# Nanobody edits against a DUF3509 domain-containing protein

The target is a DUF3509 domain-containing protein from Pseudomonadaceae.

Target sequence: MTTPITRNTAMRLASEAFVPYGCKVRSHEADDSFSLTVHDLQGQVVLSIENIQSTQYANPLRLAGVIGQARADLQRQGRNLDPWAMPFIPDPEVLPEAPPVY

Starting nanobody, numbered sequentially along the chain: QVQLVESGGGLVQAGGSLRLSCTASGYSISTFIMAWYRQAPGKERELVAAITPEGLLLYADSVKGRFTISRDNTKNTVSLQMDSLKPEDTAVYYCNAYWFDLYSDDEESFWGQGTQVTVSS

Predicted starting complex, target first:
């Protein structure tokens, strides 16, 4: 089982994943979610992901997928991003729920 | 219907290497996060390595520097190169394909049957 990622940790990771472009993150306490926007060097928003909930960010694989897809979308626009990798998970003894039912 | 078939497991001496392979049938893995998990006797299943469709990598600390995950979308295959194997790497290794939609709650997850890796001292 992987260690669940907190909202604040997910926001910090996401904010660092799009350098050199600006990334703004906004928390929403009512439903434990956050949103992010990436903007170019002229301030224009070039990517927006709304309402990222705990079911999406607490799973390291899902968060890595969200960030990876967002980065790829920007790269397809011809934008160069600094290298970024998903941080290592410190508790490898924690597994996800049982495998899917057949 | 997606099926994942693992291969490459076996018995190896400590310090040796194995290469696991997982081939998908019935569906393209190009949009899936591909992962390897392992479960040793009496322990919970743990994430070992993952690779996103875009090539972003994740490794458990216990295998960093020794294991390498890779994918080949044209062969519909994900591989785990395991070097410098230790007895504590002994486990059943499972291939996992995980997909989710960025803008909805839709997700899918598929598992292989597992392949045994045994590392003797």
């Amino acid at each position: 089982m992987t260690t669940p990622i907190t909202r604040n940790t997910a926001m910090r990771l996401a904010s660092e994943a799009f350098v050199p472009y600006g990334c703004k993150v906004r928390s929403h306490e009512a439903d434990d979610s956050f949103s992010l926007t990436v903007h170019d060097l002229q301030g224009q928003v070039v990517l927006s992901i709304e309402n990222i909930q705990s079911t999406q960010y607490a799973n390291p694989l899902r968060l890595a997928g969200v960030i990876g897809q967002a980065r790829a979308d920007l790269q397809r626009q011809g934008r160069n991003l600094d290298p970024w990798a998903m941080p290592f998970i410190p508790d490898p003894e924690v597994l996800p729920e049982a495998p899917p039912v057949y | 219907q997606v099926q994942l078939v693992e291969s490459g497991g076996g018995l190896v001496q400590a310090g040796g290497s194995l290469r696991l392979s997982c081939t998908a049938s019935g569906y393209s893995i190009s949009t899936f996060i591909m992962a390897w998990y392992r479960q040793a006797p009496g322990k919970e299943r743990e994430l070992v390595a993952a690779i996103t469709p875009e090539g972003l990598l994740l490794y458990a600390d216990s295998v960093k520097g020794r294991f390498t995950i890779s994918r080949d979308n044209t062969k519909n295959t994900v591989s785990l190169q395991m070097d410098s194997l230790k007895p504590e790497d002994t486990a059943v290794y499972y291939c996992n394909a995980y997909w989710f939609d960025l803008y909805s709650d839709d997700e899918e997850s598929f598992w292989g049957q597992g392949t045994q890796v045994t590392v003797s001292s």

All structures and binding effects here are predicted by computer, not measured.

## The binder's three CDR loops

Mutant 1 is Glu54Leu + Phe100Glu, in CDR2 and CDR3. The starting design has no reliable pose, so neither old residue has known contacts. Is this pair predicted to favour binding?

Result: No, it is unfavourable. The pose stays uncertain, leaving no contacts to explain the loss.

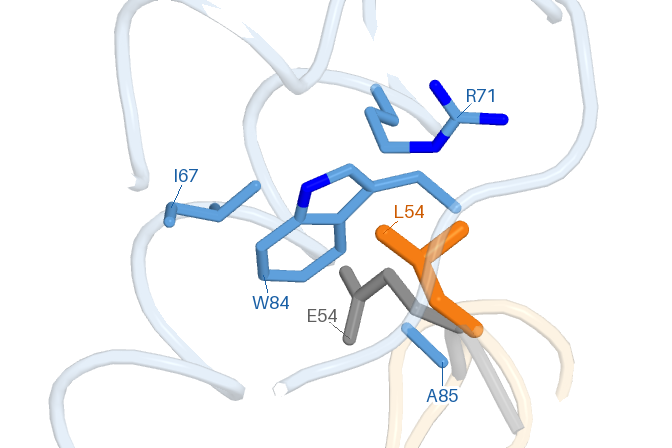
Glu54Leu near target Ile67, Arg71 and Trp84, with the old binder overlaid on the new pose; in close-ups the old side chain is gray, the new one orange and target residues blue. The close-ups each come from a single predicted structure, whose polar contacts are dashed; a bond that most other predictions lack is treated as absent in the text.

Mutant 2 is Thr31Gly, at a CDR1 residue with no established partner. Is it predicted to bind more tightly than the best design so far, still the starting one?

Result: No, about as tightly, and the edit is not kept. Gly31 makes no consistent contact, suggesting that this position contributes little.

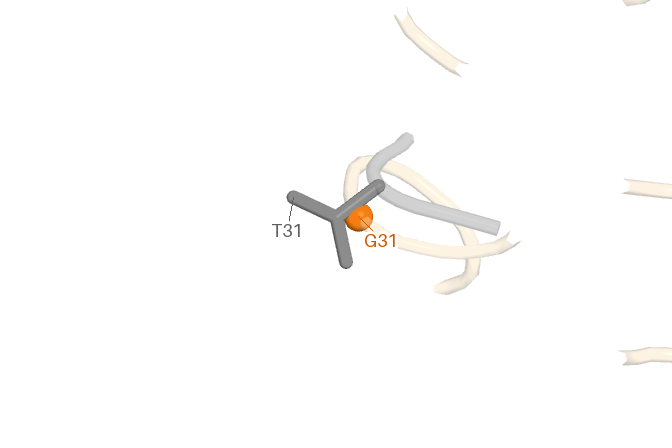
Thr31Gly, with no target residue near enough to draw.

Mutant 3 is Phe100Thr, replacing a CDR3 ring whose contacts are unknown. Which way does predicted binding move?

Result: It stays roughly flat, so Phe100 remains. Thr100 rests against target Arg62 and hydrogen-bonds to it, without evident benefit.

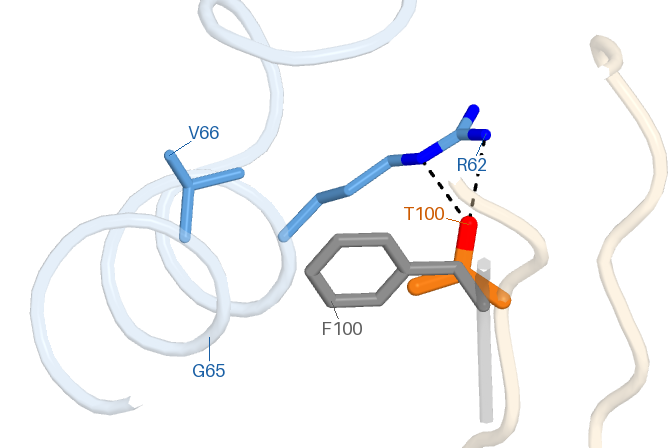
Phe100Thr with target Arg62, Gly65 and Val66.

Mutant 4 is Leu102Val, shortening another CDR3 side chain that cannot yet be placed. Is the change predicted to be favourable?

Result: It is neutral and is set aside. Val102 touches target Gln69; one aliphatic side chain seems to serve about as well as the other.

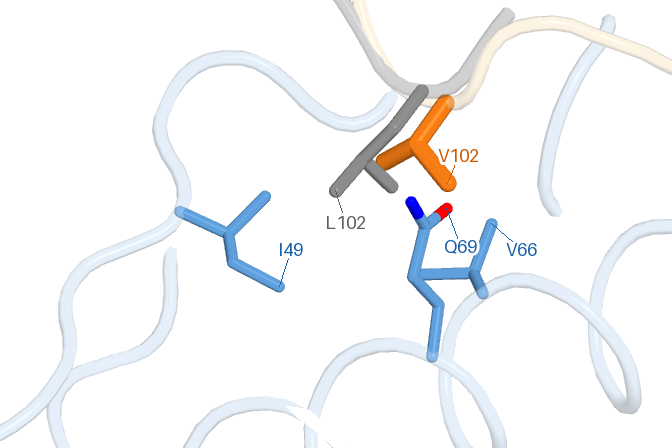
Leu102Val with target Ile49, Val66 and Gln69.

Mutant 5 is Leu56Lys, putting a positive charge at a CDR2 position with no known contacts. Does it bind more tightly in the model?

Result: No, less tightly, and Leu56 stays. No dependable pose emerges, though the loss could mean that this position needs a hydrophobic side chain.

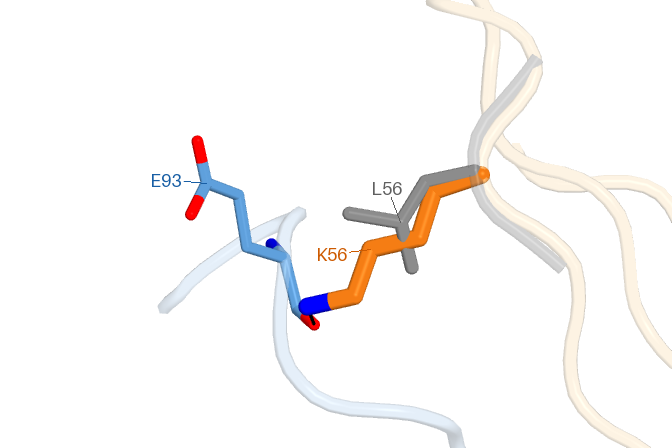
Leu56Lys near target Glu93, with the old binder overlaid on the new pose.

## CDR3 positions 98 and 100

Mutant 6 is Tyr98Leu. The old tyrosine's partners are likewise unknown. In which direction does computed binding go?

Result: Upward, making this the best design so far. Leu98 lies against target Leu61. A smaller, wholly nonpolar side chain probably fits this hydrophobic partner better than a ring bearing a hydroxyl.

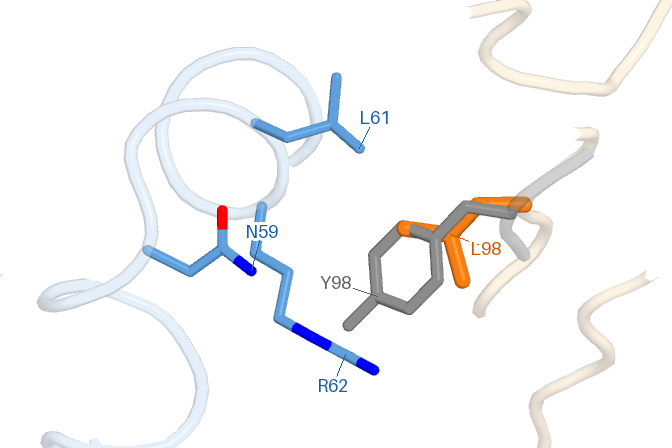
Tyr98Leu with target Asn59, Leu61 and Arg62.

Mutant 7 is Phe100Leu. In the best design so far, Phe100 contacts target Arg62, Gly65 and Val66, and its backbone hydrogen-bonds to Gln69. Is leucine expected to be a favourable replacement?

Result: No, it is unfavourable and is dropped. The pose becomes uncertain. A flat ring may suit the arginine better, although threonine was tolerated in the starting design, so a ring is not always required.

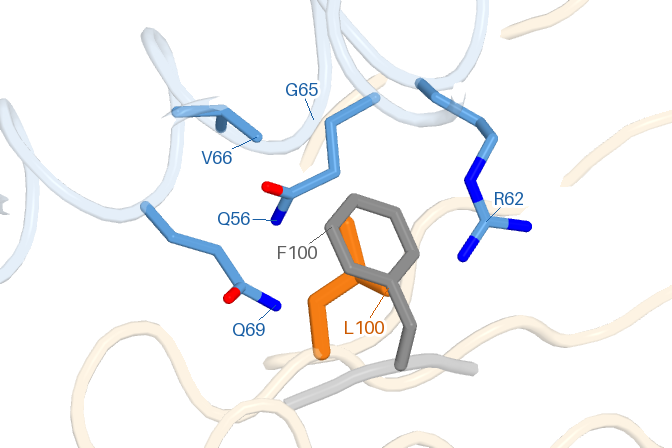
Phe100Leu with target Arg62, Gly65, Val66 and Gln69.

## The CDR2 and CDR3 contact patches

Mutant 8 is Leu58Gly, removing a CDR2 side chain that presses on target Pro60 and Met86. Is tighter binding predicted?

Result: Yes, much tighter, and this becomes the best design so far. Gly58 only grazes target Met86 and Phe88, but the binder shifts. Its Ala35 and Tyr37 now reach target Leu61, and its Leu47 reaches Pro60. In exchange, binder residues 100 and 102 lose backbone hydrogen bonds to target Gln69, and Leu102 leaves target Ile49. The old leucine probably acted as a wedge, holding the nanobody's sheet away from the target.

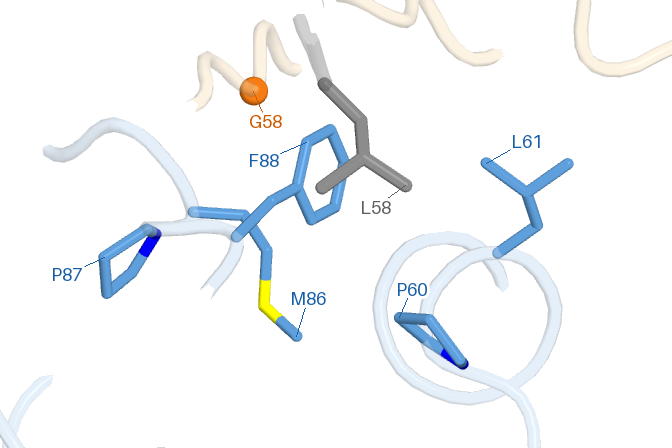
Leu58Gly with target Pro60, Leu61, Met86 and Phe88.

Mutant 9 is Ala50Phe + Gly58Leu, both in CDR2. Ala50 sits against target Phe88, while Gly58 skims Met86 and Phe88. Where does predicted binding go?

Result: Sharply downward, so neither edit is kept. Phe50 contacts target Pro60, Leu61 and Ala64, and Leu58 contacts Pro60 and Phe88. The binder shifts again, regaining some earlier CDR3 contacts but losing those just made by its Ala35, Tyr37 and Leu47. This fits the wedge idea, though either edit could contribute.

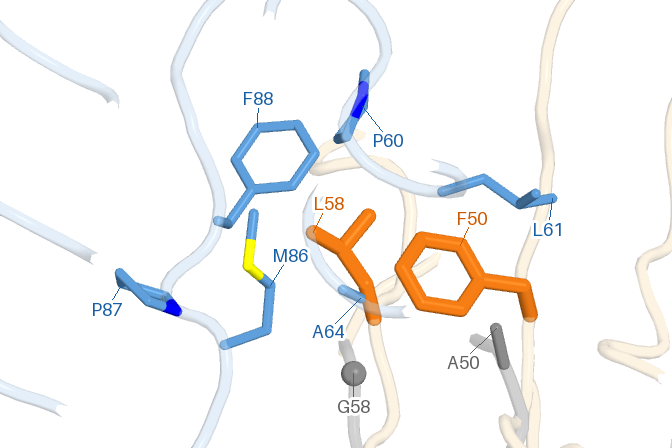
Ala50Phe + Gly58Leu with target Pro60, Leu61, Ala64 and Phe88.

Mutant 10 is Phe100Tyr + Leu102Lys, in CDR3. Phe100 touches target Arg62, Gly65 and Val66; Leu102 touches Val66 and forms a backbone hydrogen bond with target Gln56. Does the prediction favour this pair?

Result: Yes, and both edits enter the best design so far. Tyr100 lies on target Arg62, Lys102 rests against target Gln56, and binder Asp105 gains a salt bridge to Arg62. The more polar loop may settle better on this polar patch, but the two edits cannot be credited separately.

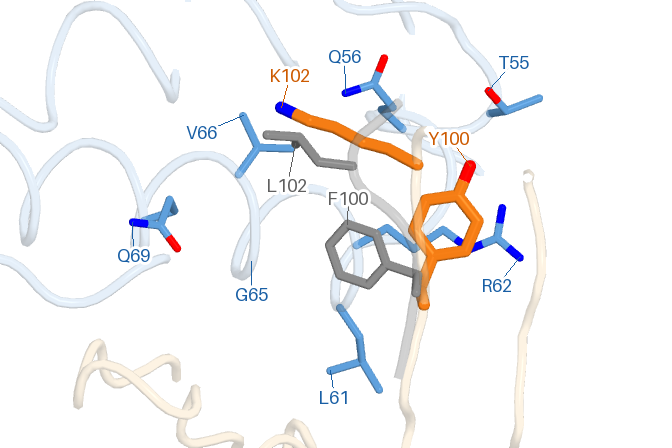
Phe100Tyr + Leu102Lys with target Gln56, Arg62 and Val66.

Mutant 11 is Gly58Pro, at the glycine that brushes target Met86 and Phe88. Is it expected to bind more tightly than the best design so far?

Result: No, far less tightly, and Gly58 stays. The mutant cannot be placed reliably. With glycine present, binder Leu57 and Tyr59 pair backbone to backbone with the target strand at Met86 and Phe88. Proline's rigid ring probably crowds or distorts that pairing.

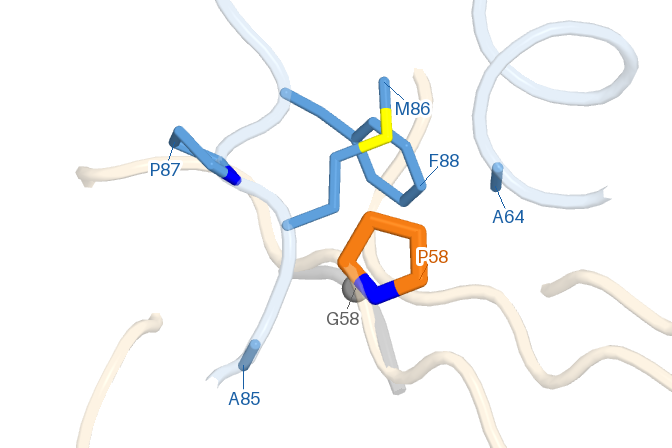
Gly58Pro overlaid on the earlier pose, with target Met86, Pro87 and Phe88.

Mutant 12 is Thr52Arg + Asp105Trp. Thr52 in CDR2 touches target Ala64, and Asp105 in CDR3 forms the salt bridge with Arg62. Which way does modelled binding move?

Result: Steeply downward; both edits are discarded. No trustworthy pose remains. Arginine may be too long to fit against the target helix, and tryptophan cannot form the salt bridge. Either could account for the loss.

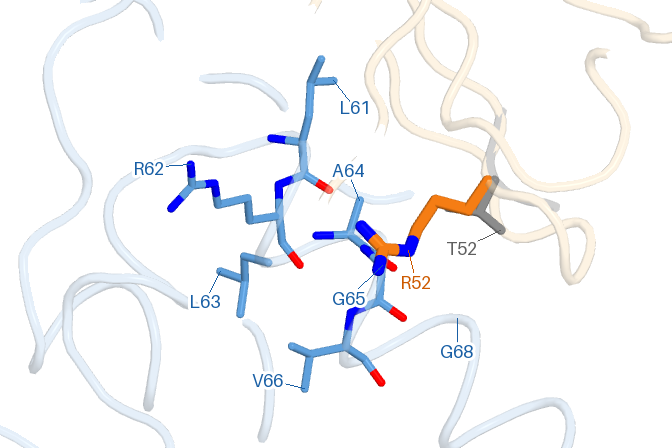
Thr52Arg overlaid on the earlier pose, with target Leu61, Ala64 and Gly65.

## CDR2 along the target's helix and strand

Mutant 13 is Glu54His + Leu56Val. Glu54 lies along target Gly68, Gln69 and Ala72, while Leu56 nestles among Ala64, Ile67, Gly68 and Trp84. Is the combination predicted to be favourable?

Result: No, it is strongly unfavourable and is not kept. His54 retains the same partners and adds a hydrogen bond to Gln69, and binder Tyr100 picks up target Gln56. Val56, however, no longer reaches Ala64 or Ile67. An underfilled hydrophobic pocket may outweigh the new contacts, though removing the glutamate's charge could also matter.

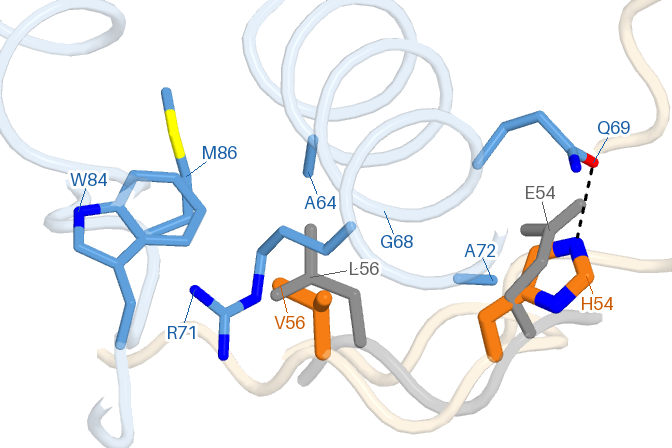
Glu54His + Leu56Val with target Ala64, Gly68, Gln69, Ala72 and Trp84.

Mutant 14 is Gly58Phe, placing a ring where glycine makes only glancing contact with target Met86 and Phe88. Does it bind more tightly in the prediction?

Result: No, much less tightly, so it is dropped. The pose is no longer well defined. Although the neighbouring target residues are hydrophobic, there seems to be no room for a ring.

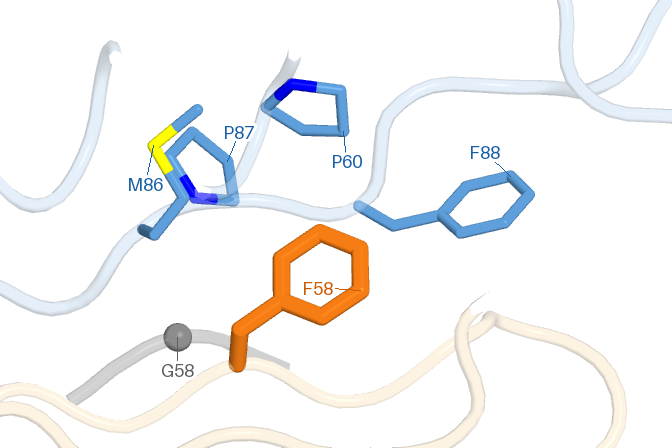
Gly58Phe with target Pro60, Met86, Pro87 and Phe88.

Mutant 15 is Leu56His, changing only the residue cradled by target Ala64, Ile67, Gly68 and Trp84. In which direction is binding expected to move?

Result: Far downward, and Leu56 remains. The model finds no convincing pose. A flat, polar ring probably matches this nonpolar pocket poorly. Together with the lysine and valine mutants, this suggests that both hydrophobicity and reach matter here.

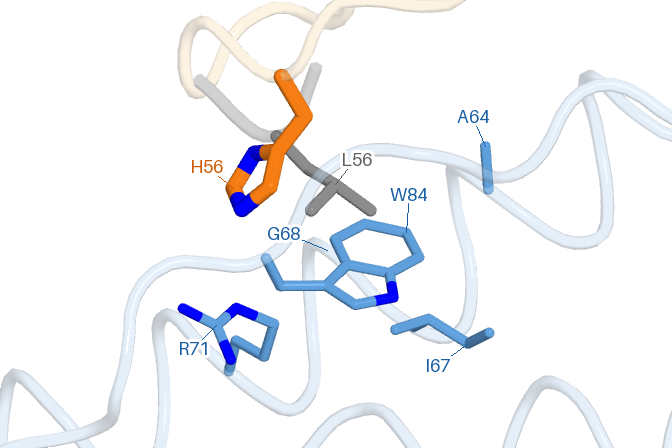
Leu56His with target Ala64, Ile67, Gly68 and Trp84.

Mutant 16 is Gly58Arg, putting a long, charged side chain where glycine just reaches target Met86 and Phe88. Is that predicted to favour binding?

Result: No, it is very unfavourable and is left out. The pose is again uncertain. Since nonpolar replacements also fare poorly, bulk is the likeliest shared cause, with charge perhaps an added cost.

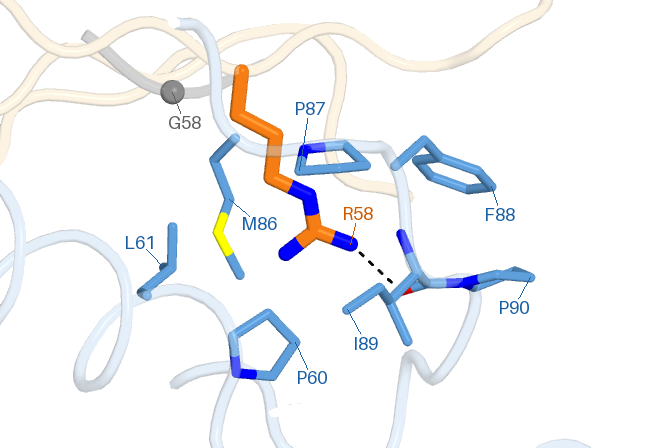
Gly58Arg with target Pro60, Leu61, Met86 and Phe88.

## Around target Leu61 and Phe88

Mutant 17 is Ile33Val + Ala50Gln. Ile33 in CDR1 contacts target Leu61, and Ala50 in CDR2 contacts Phe88. Is this mutant computed to bind more tightly?

Result: No, far less tightly, and neither edit is adopted. It has no reliable placement. Valine may loosen the fit around Leu61, while glutamine may force a larger, polar group into a tight hydrophobic space. Their effects cannot be separated.

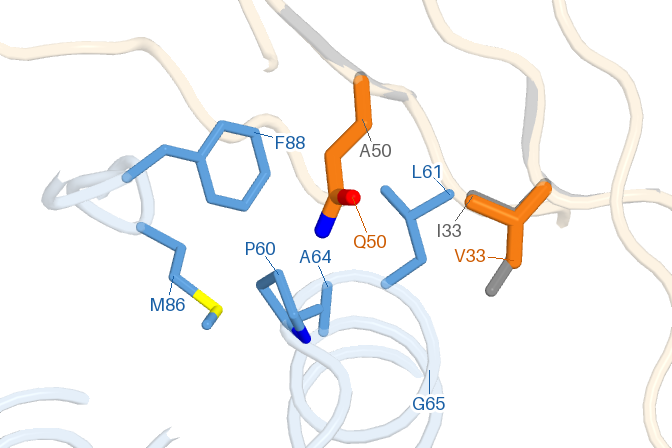
Ile33Val + Ala50Gln overlaid on the earlier pose, with target Pro60, Leu61 and Phe88.

Mutant 18 is Ile33Arg + Leu98Met, in CDR1 and CDR3. Both old residues lean on target Leu61. Which way does predicted binding go?

Result: Strongly downward, and both edits are dropped. The pose becomes uncertain. Burying a charge against Leu61 is a plausible cause, but methionine is never tried alone and may contribute.

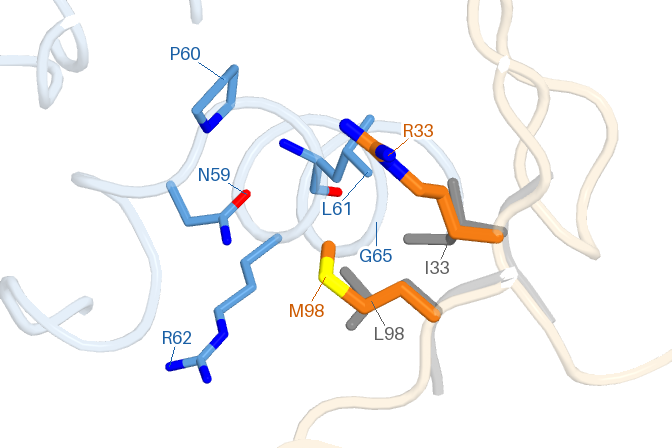
Ile33Arg + Leu98Met overlaid on the earlier pose, with target Pro60, Leu61 and Arg62.

## What this target wants from a binder

The best design overall is mutant 10, carrying Leu58Gly + Tyr98Leu + Phe100Tyr + Leu102Lys. It has a confidently modelled interface and is predicted to bind far better than the starting design.

Final sequence: QVQLVESGGGLVQAGGSLRLSCTASGYSISTFIMAWYRQAPGKERELVAAITPEGLLGYADSVKGRFTISRDNTKNTVSLQMDSLKPEDTAVYYCNALWYDKYSDDEESFWGQGTQVTVSS

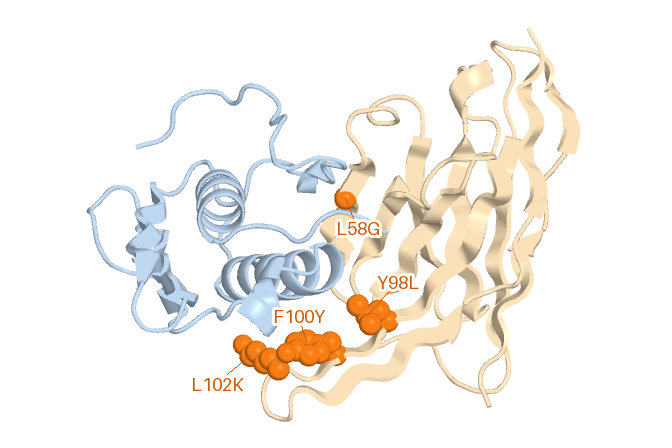
The final complex, with the target pale blue, the binder pale orange and side chains that differ from the start as orange spheres.

The predictions favour a close hydrophobic fit around target Pro60, Leu61 and Phe88. Binder Ile33, Ala35, Tyr37, Leu47 and Leu98 surround Leu61; Leu47 also reaches Pro60 and, with Ala50, Phe88. At binder position 98, leucine is preferred to tyrosine.

In CDR2, they favour glycine at 58, between the backbone hydrogen bonds that binder Leu57 and Tyr59 make with the target strand. Leucine at 56 fills the pocket formed by target Ala64, Ile67, Gly68 and Trp84, with binder Thr52 and Glu54 lying along the helix.

In CDR3, they favour tyrosine at 100 together with lysine at 102, against target Arg62 and Gln56 respectively. Binder Asp105 and Glu107 supply negative charges for Arg62, although neither is tested alone.

The predictions argue against proline or bulky side chains at binder position 58, polar or charged ones at 56, and leucine at 100. On the weaker evidence of paired edits, they also discourage shortening Leu56, enlarging Ala50 or Thr52, replacing Ile33 and giving up the charge of Asp105.